Fitting a minibinder to Chryseobacterium glutathione synthase

This site on glutathione synthase from Chryseobacterium poses a mixed chemical problem. Nonpolar side chains lie among glutamates, asparagines and accessible backbone groups, on a surface built from strands and short stretches of helix. A binder that covers the nonpolar parts also displaces water from their polar neighbours, which costs energy unless those groups find new partners.

The target sequence is: MLSKNFTKAEFVLNNENQYQLEYGKDEIGEGSNLTIERKKENGEFETVQANITRLNDRIFIKWSEPFDGRLIFEN

The starting design, a helical minibinder of 77 residues, is: SEIRRLLRTMRQIIQLLRQALAAARAGLPGLTERQFRYYREGLEEFKRAAAEEGDDSEEVRSAIREVEELLRELAAQ

Predicted starting complex, target first:
Amino acid sequence: MLSKNFTKAEFVLNNENQYQLEYGKDEIGEGSNLTIERKKENGEFETVQANITRLNDRIFIKWSEPFDGRLIFEN
Amino acid sequence: SEIRRLLRTMRQIIQLLRQALAAARAGLPGLTERQFRYYREGLEEFKRAAAEEGDDSEEVRSAIREVEELLRELAAQ
Repeated sequence: MLSKNFTKAEFVLNNENQYQLEYGKDEIGEGSNLTIERKKENGEFETVQANITRLNDRIFIKWSEPFDGRLIFEN
Repeated sequence: SEIRRLLRTMRQIIQLLRQALAAARAGLPGLTERQFRYYREGLEEFKRAAAEEGDDSEEVRSAIREVEELLRELAAQ
């Protein structure tokens, strides 16, 4: 299990009015076992059911708001 | 570094802004007011991060310049 942290500043508001993160499959693998966690104010992580879409070699993680968190993945 | 990670975000914003401008020129909806505010705020945050790290590289300057130009062109639509 590998992890990669992200911050709310990395989200981009897309044309569907959703906040998205974008990663390459060369960074996080195929994304088949990807877990998205939001960092709470107490420092603990909680799983969020983000919308994950794939296009070519890119993986998009979409949510209703930006947040600090991490993704958990396997290569 | 934070500015290097934010460069990735700025490049994604540039791509989205270019798509929005092409749509607007074709008579389709461009940016929403929410998107304008979000991208403007994101640009200011990027500028602040660059100043804090003392990053005056051409990559940083070029990204700022391009976002500013695209936002200006979209606002004129």

Every structure and effect described here is computed rather than measured, with outcomes drawn from comparing predicted interfaces.

In the starting model, binder helix 1 lies against target A9, E10, V12 and E22 and reaches E27. Binder helix 2 meets the target stretch from F11 to N15, along with N17 and Y19. Each mutant is made from and compared with the template, meaning the best design so far. Substitutions always refer to binder residues.

Mutant 1. The pair R8→W/E45→L is predicted to be damaging. In the template, R8 on helix 1 forms a salt bridge with target E27 and a hydrogen bond to the backbone of target E22, although it also sits near the like charge of target R58. E45, on helix 2, only grazes target A9. The mutant has no reliable bound position, so its contacts cannot be read. Tryptophan cannot replace the salt bridge, which is a plausible cause, but the two substitutions are not tested separately. Neither is kept.

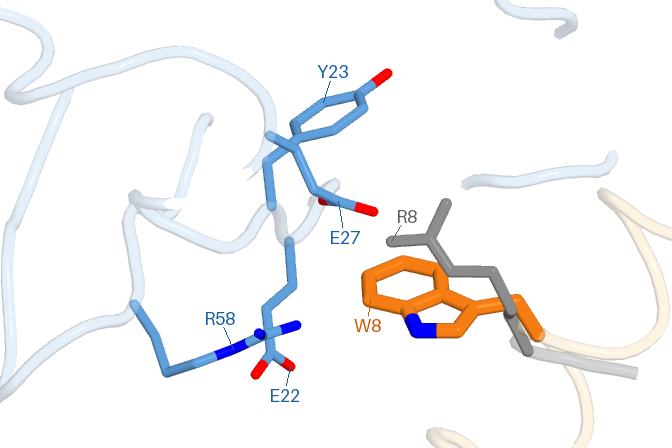
R8→W is shown near target E22, Y23, E27 and R58, with the old side chain in gray, the new one in orange and target residues in blue. Here and below, any dashes link polar atoms that lie close in one sampled model; the discussion ignores those that don't recur across predictions.

Mutant 2. Q19→M/Y39→W is also predicted to be damaging. Q19, on helix 1, makes only glancing contact with target N15, whereas Y39, on helix 2, hydrogen bonds to the backbone of target L13. With both replaced, the binder's placement becomes uncertain. Tryptophan is larger than tyrosine and lacks its hydroxyl, so it may be unable to make that bond, though the methionine could share the blame. The template is unchanged.

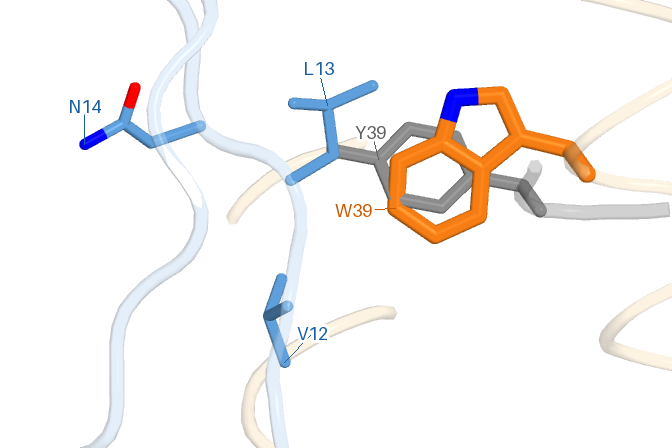
Y39→W is shown near target V12, L13 and N14, with the mutant laid onto the template's pose.

Mutant 3. On helix 1, L16→N is predicted to be damaging and is dropped. The leucine rests against target V12, one of the site's nonpolar side chains, and the asparagine version yields no dependable model of the complex. Asparagine is similarly branched but ends in a polar amide. A valine side chain offers that amide no hydrogen bond, so the likely cost is a polar group in a nonpolar setting.

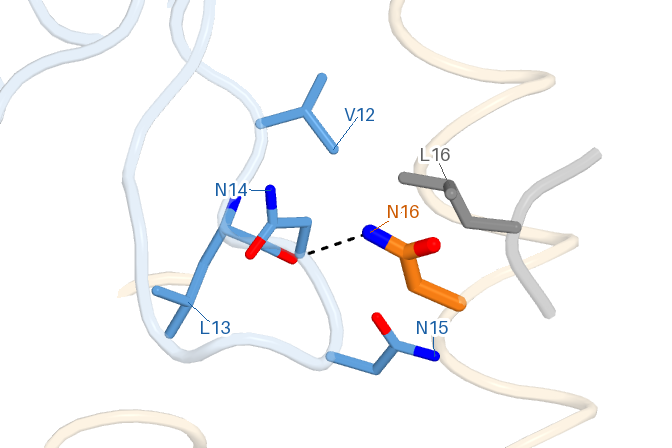
L16→N is shown beside target V12, L13, N14 and N15.

Mutant 4. L16→S, at the same position, is likewise predicted to be damaging. Where leucine touches target V12, serine offers only a short, polar side chain, and again the binder cannot be placed with confidence. Together the two mutants suggest that position 16 needs nonpolar bulk, either to meet the target or to support the binder's own fold. Both replacements also favor a helix less than leucine does. L16 stays.

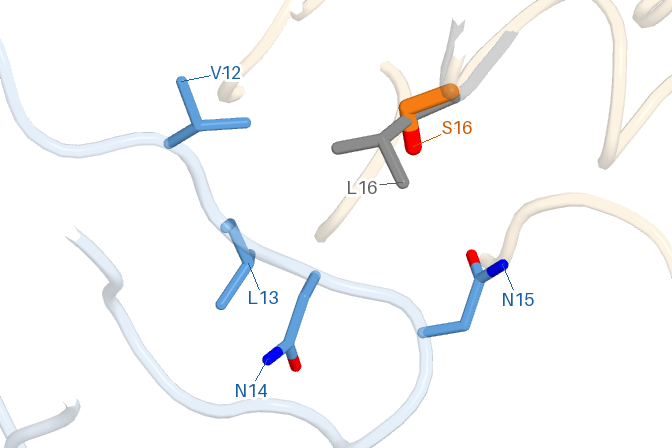
L16→S is overlaid on the template's pose beside target V12, L13, N14 and N15.

Mutant 5. Enlarging an aromatic residue on helix 2 with Y38→W is predicted to be damaging. Y38 does two jobs, nestling against target F11, V12, L13 and Y19 while hydrogen bonding to the backbone of F11. No trustworthy arrangement emerges for the tryptophan mutant. Aromatic character alone therefore seems insufficient, and the fit probably depends on tyrosine's size, its hydroxyl or both. The template keeps Y38.

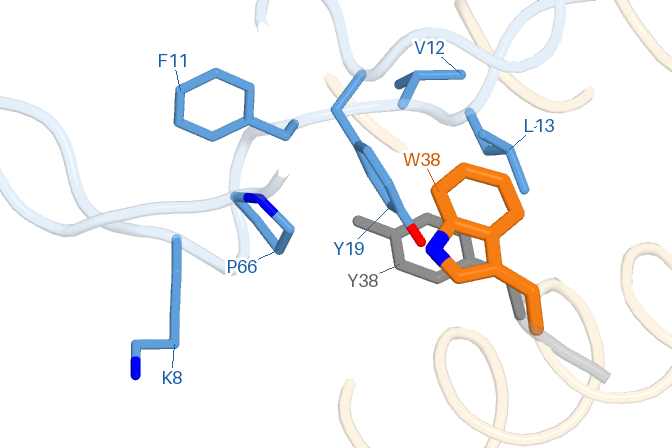
Y38→W is overlaid on the template's pose among target K8, F11, V12, L13, Y19 and P66.

Mutant 6. T32→S is predicted to be advantageous. The position lies in the binder loop before helix 2, and neither threonine nor serine makes a steady contact with the target, so the contacts do not explain the gain. Removing a methyl group might change how the loop leads into the helix, but that is conjecture. This mutant becomes the template.

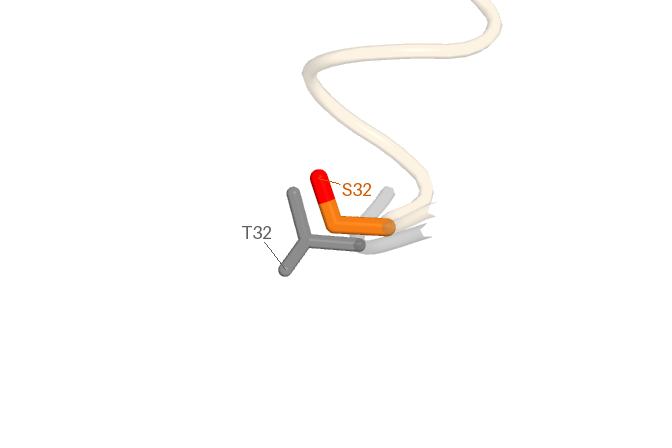
T32→S is shown in its binder loop, with no target residue close enough to draw.

Mutant 7. Q35→S, on helix 2, is predicted to be severely damaging. The glutamine lies against target L13 and hydrogen bonds both to the backbone of target N14 and to target N15. With serine, the model finds no convincing placement. Glutamine suits this boundary between nonpolar and polar surface because it carries an amide at the end of a short hydrocarbon stem. Serine is polar too, but is probably too short to reach the same partners. Q35 is retained.

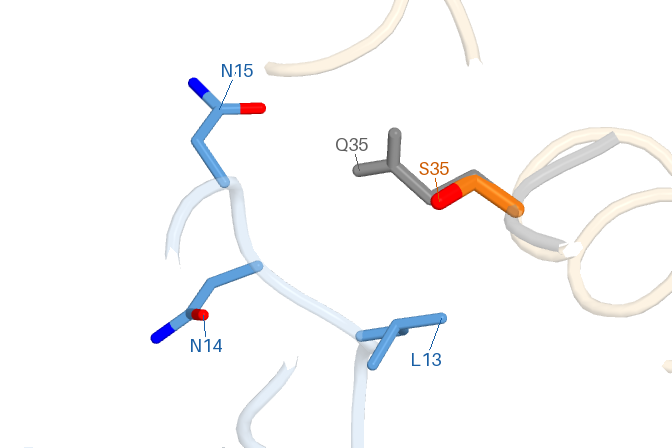
Q35→S is shown next to target L13, N14 and N15.

Mutant 8. Further along helix 2, G42→Q is predicted to be advantageous. Glycine makes no lasting contact with the target, while the new glutamine hydrogen bonds to the backbone of target A9 and F11. A side-chain amide can both donate and accept hydrogen bonds, making it a natural partner for exposed peptide groups. These added bonds probably account for the gain, and replacing a flexible glycine may also steady the helix. Q42 joins S32 in the template.

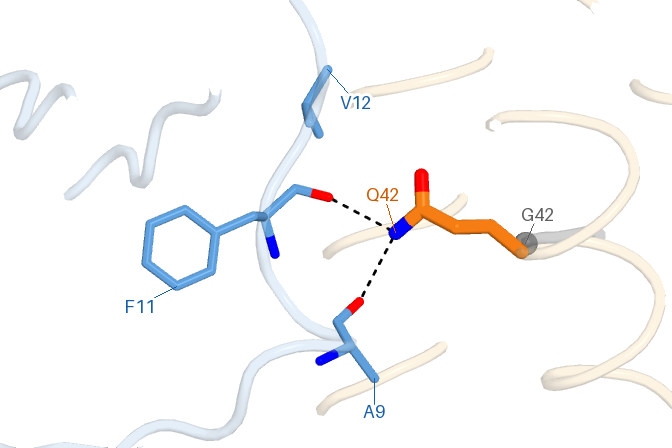
G42→Q is shown with target A9, F11 and V12.

Mutant 9. R34→K/A49→V, with both substitutions on helix 2, is predicted to be advantageous. In the current template, R34 leans on target L13 and Y19 and hydrogen bonds to Y19. Lysine keeps the positive charge and the contact with target L13, but bonds to target N17 instead. Position 49 has no steady target contact as either alanine or valine. The slimmer lysine tip may fit this polar edge better, or valine may help within the binder, and the pair cannot tell us which. Both are carried forward.

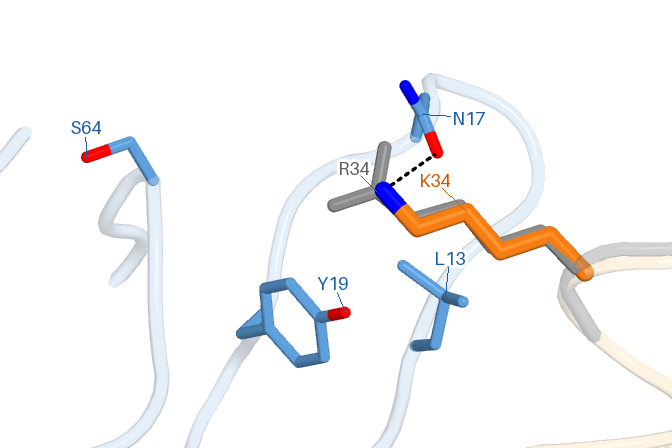
R34→K is shown near target L13, N17, Y19 and S64.

Mutant 10. On helix 1, R5→D/R8→A is predicted to be severely damaging. R5 lies along target E10 and forms a salt bridge with it, while R8 pairs with target E27 and bonds to the backbone of target E22. The mutant has no well-defined bound position. It removes both positive charges and puts a negative one where it would face target E10, so poor charge matching is the likely explanation. This agrees with mutant 1, although neither mutant isolates a single arginine. The template keeps both.

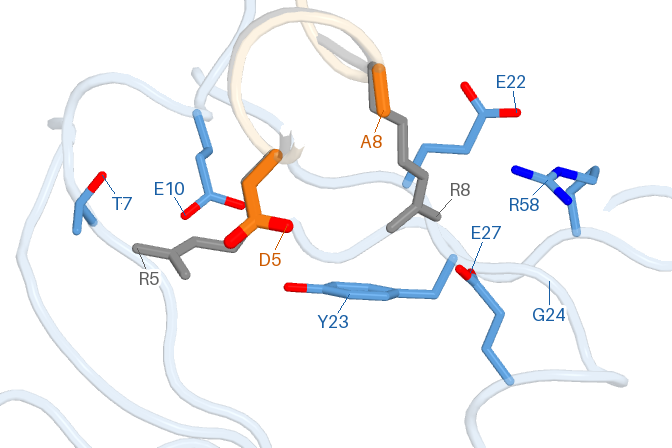
R5→D/R8→A is overlaid on the template's pose near target residues including E10, E22, E27 and R58.

Mutant 11. Trimming a methyl group from helix 1 with T9→S is predicted to be advantageous. Like threonine, serine touches target E10 and hydrogen bonds to its backbone. The differences appear elsewhere: binder Q12 gains a contact with target V12 and a hydrogen bond to target Q20, binder Y39 gains packing against target L13, and binder L16 loses its contact with target V12. The smaller side chain may let the helices settle differently while preserving the backbone bond. S9 enters the template.

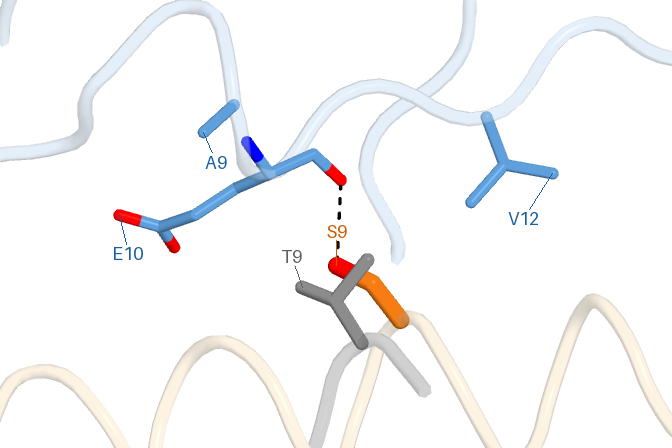
T9→S is shown beside target A9, E10 and V12.

Mutant 12. E2→L, near the start of helix 1, is predicted to be tolerated, with essentially no change. The glutamate has no consistent target partner, and the leucine merely brushes target T7. Meanwhile, binder R8 loses a contact with target Y23. Such a marginal touch probably buries too little of the leucine to help, and the substitution is not adopted.

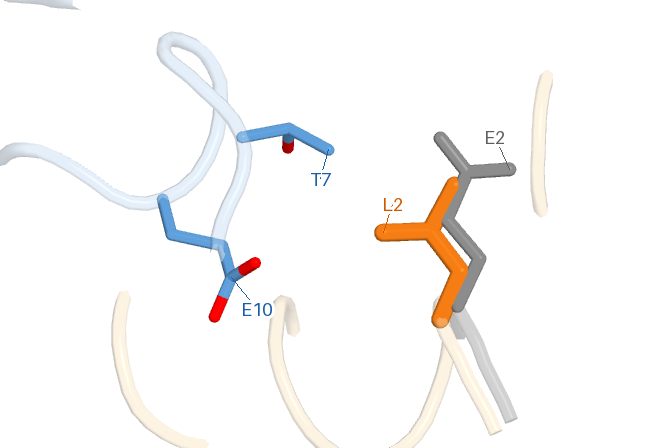
E2→L is shown near target T7 and E10.

Mutant 13. In helix 3, A63→I is predicted to be damaging. Neither residue has a steady contact with the target, yet the interface shifts: binder S9 loses its hydrogen bond to the backbone of target E10, while binder R8 gains packing against target E22. One reading is that the bulkier, branched isoleucine disturbs how the binder's helices fit together, and the disturbance reaches helix 1. The template keeps A63.

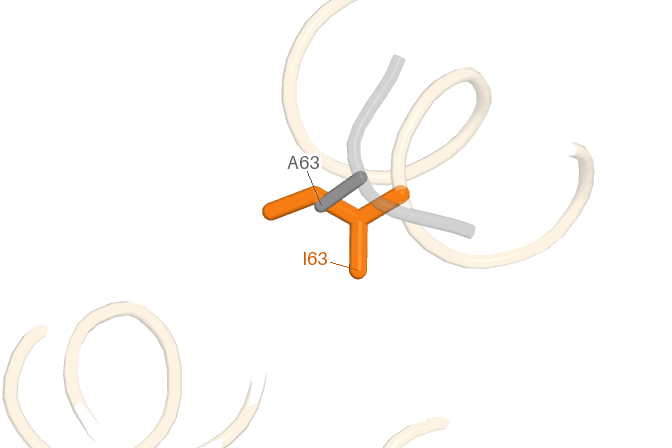
A63→I is shown on helix 3, with no target residue near enough to draw.

Mutant 14. R72→A, also on helix 3, is predicted to be tolerated and about neutral. Neither side chain engages the target in a stable way. Unlike the arginines of helix 1, this one has no acidic target partner, which may be why its charge is dispensable. With nothing gained, the template stays as it is.

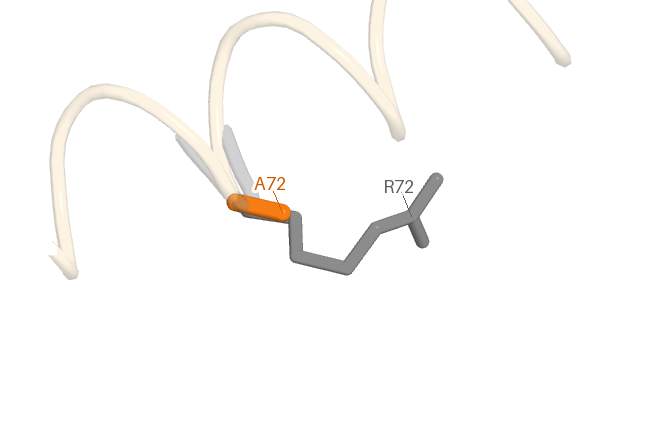
R72→A is shown with no target residue within drawing range.

Mutant 15. The combination L17→M/A51→R is predicted to be tolerated, leaving the design about level with the template. Position 17 on helix 1 and position 51 on helix 2 lack steady target contacts both before and after. Methionine preserves nonpolar character and arginine is comfortable in a helix, so the binder can plausibly accommodate both. Neither is carried forward.

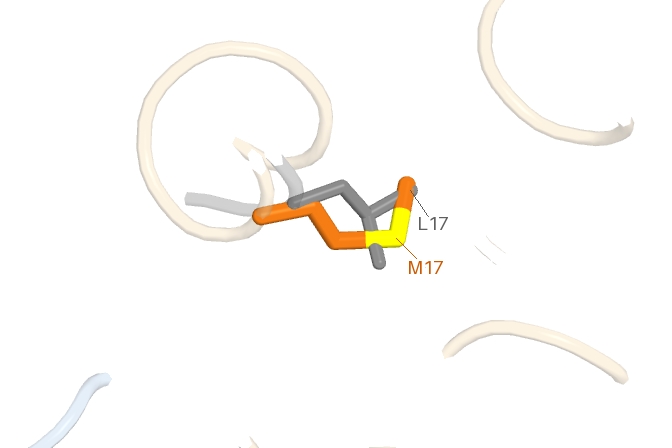
L17→M is shown on helix 1, with no target residue close enough to include.

Mutant 16. E44→A is predicted to be tolerated, with no clear effect. Although it sits on helix 2, which supplies much of the interface, position 44 makes no regular contact with the target as glutamate or alanine. Side chains two positions apart point to nearly opposite sides of a helix, which probably explains why it behaves so differently from position 42. The template retains E44.

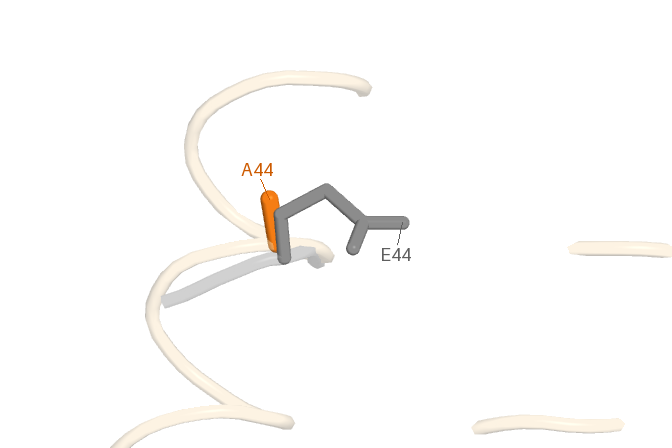
E44→A is shown on helix 2, with no target residue near enough to appear.

Mutant 17. The reversion Q42→G is predicted to be damaging. It removes the hydrogen bonds to the backbone of target A9 and F11, and glycine supplies no steady contact in their place. This mirrors mutant 8 and indicates that the glutamine still contributes after the changes at binder positions 9, 34 and 49. Q42 stays.

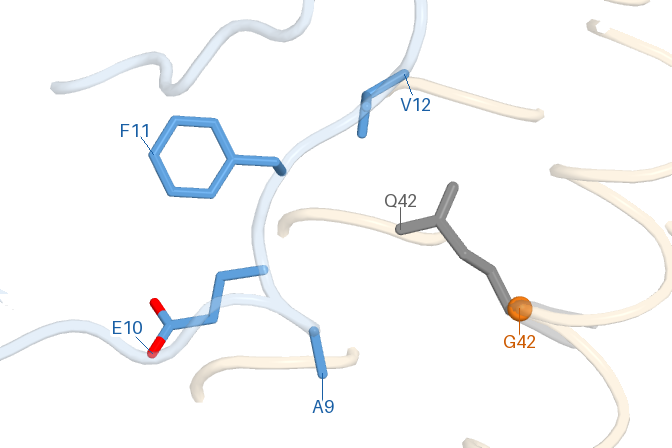
Q42→G is shown with target A9, E10, F11 and V12.

The best design overall is mutant 11, which carries T9→S/T32→S/R34→K/G42→Q/A49→V relative to the start. It is predicted to be far better than the starting design, and its interface is modelled with confidence.

Its sequence is: SEIRRLLRSMRQIIQLLRQALAAARAGLPGLSEKQFRYYREQLEEFKRVAAEEGDDSEEVRSAIREVEELLRELAAQ

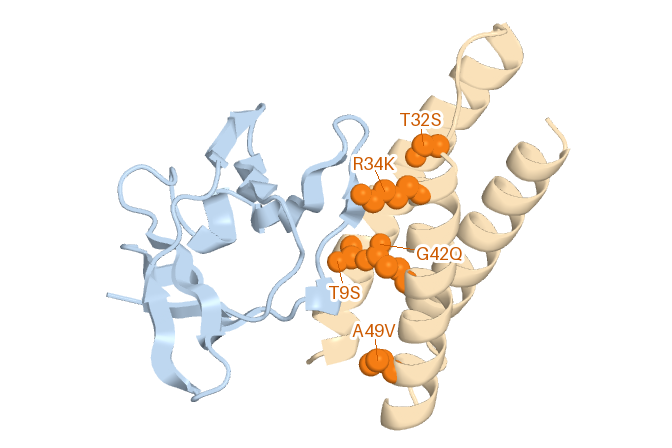
The whole final complex is shown with the target in pale blue, the binder in pale orange and the side chains that differ from the start as orange spheres.

Against this target, the predictions favor a binder that hydrogen bonds to the backbone from target A9 to N14 while covering the nonpolar side chains of target V12 and L13. On binder helix 2, that means glutamines at 35 and 42, long enough to reach the backbone, and tyrosines at 38 and 39, which combine packing with hydrogen bonding. Lysine at 34 fits beside target L13 and N17, though its benefit is seen only together with V49.

On binder helix 1, the favored pattern is a small hydroxyl side chain at 9 for the backbone of target E10, with Q12 and I13 covering target V12 and arginines at 5 and 8 facing target E10 and E27. Support for Q12 and I13 comes from modelled contacts alone, and R5, R8 and Y39 are changed only in double mutants. Leucine is preferred to asparagine or serine at 16 in the starting design, although it no longer packs against target V12 in the final one. Serine is preferred to threonine at loop position 32, for reasons the contacts do not reveal.

The predictions argue against shortening the two helix 2 glutamines, replacing the interface tyrosines with tryptophan, or stripping the positive charge that faces the target's glutamates. Several positions away from the interface accept substitutions without benefit, but isoleucine at binder position 63 is best avoided even though it makes no steady contact with the target.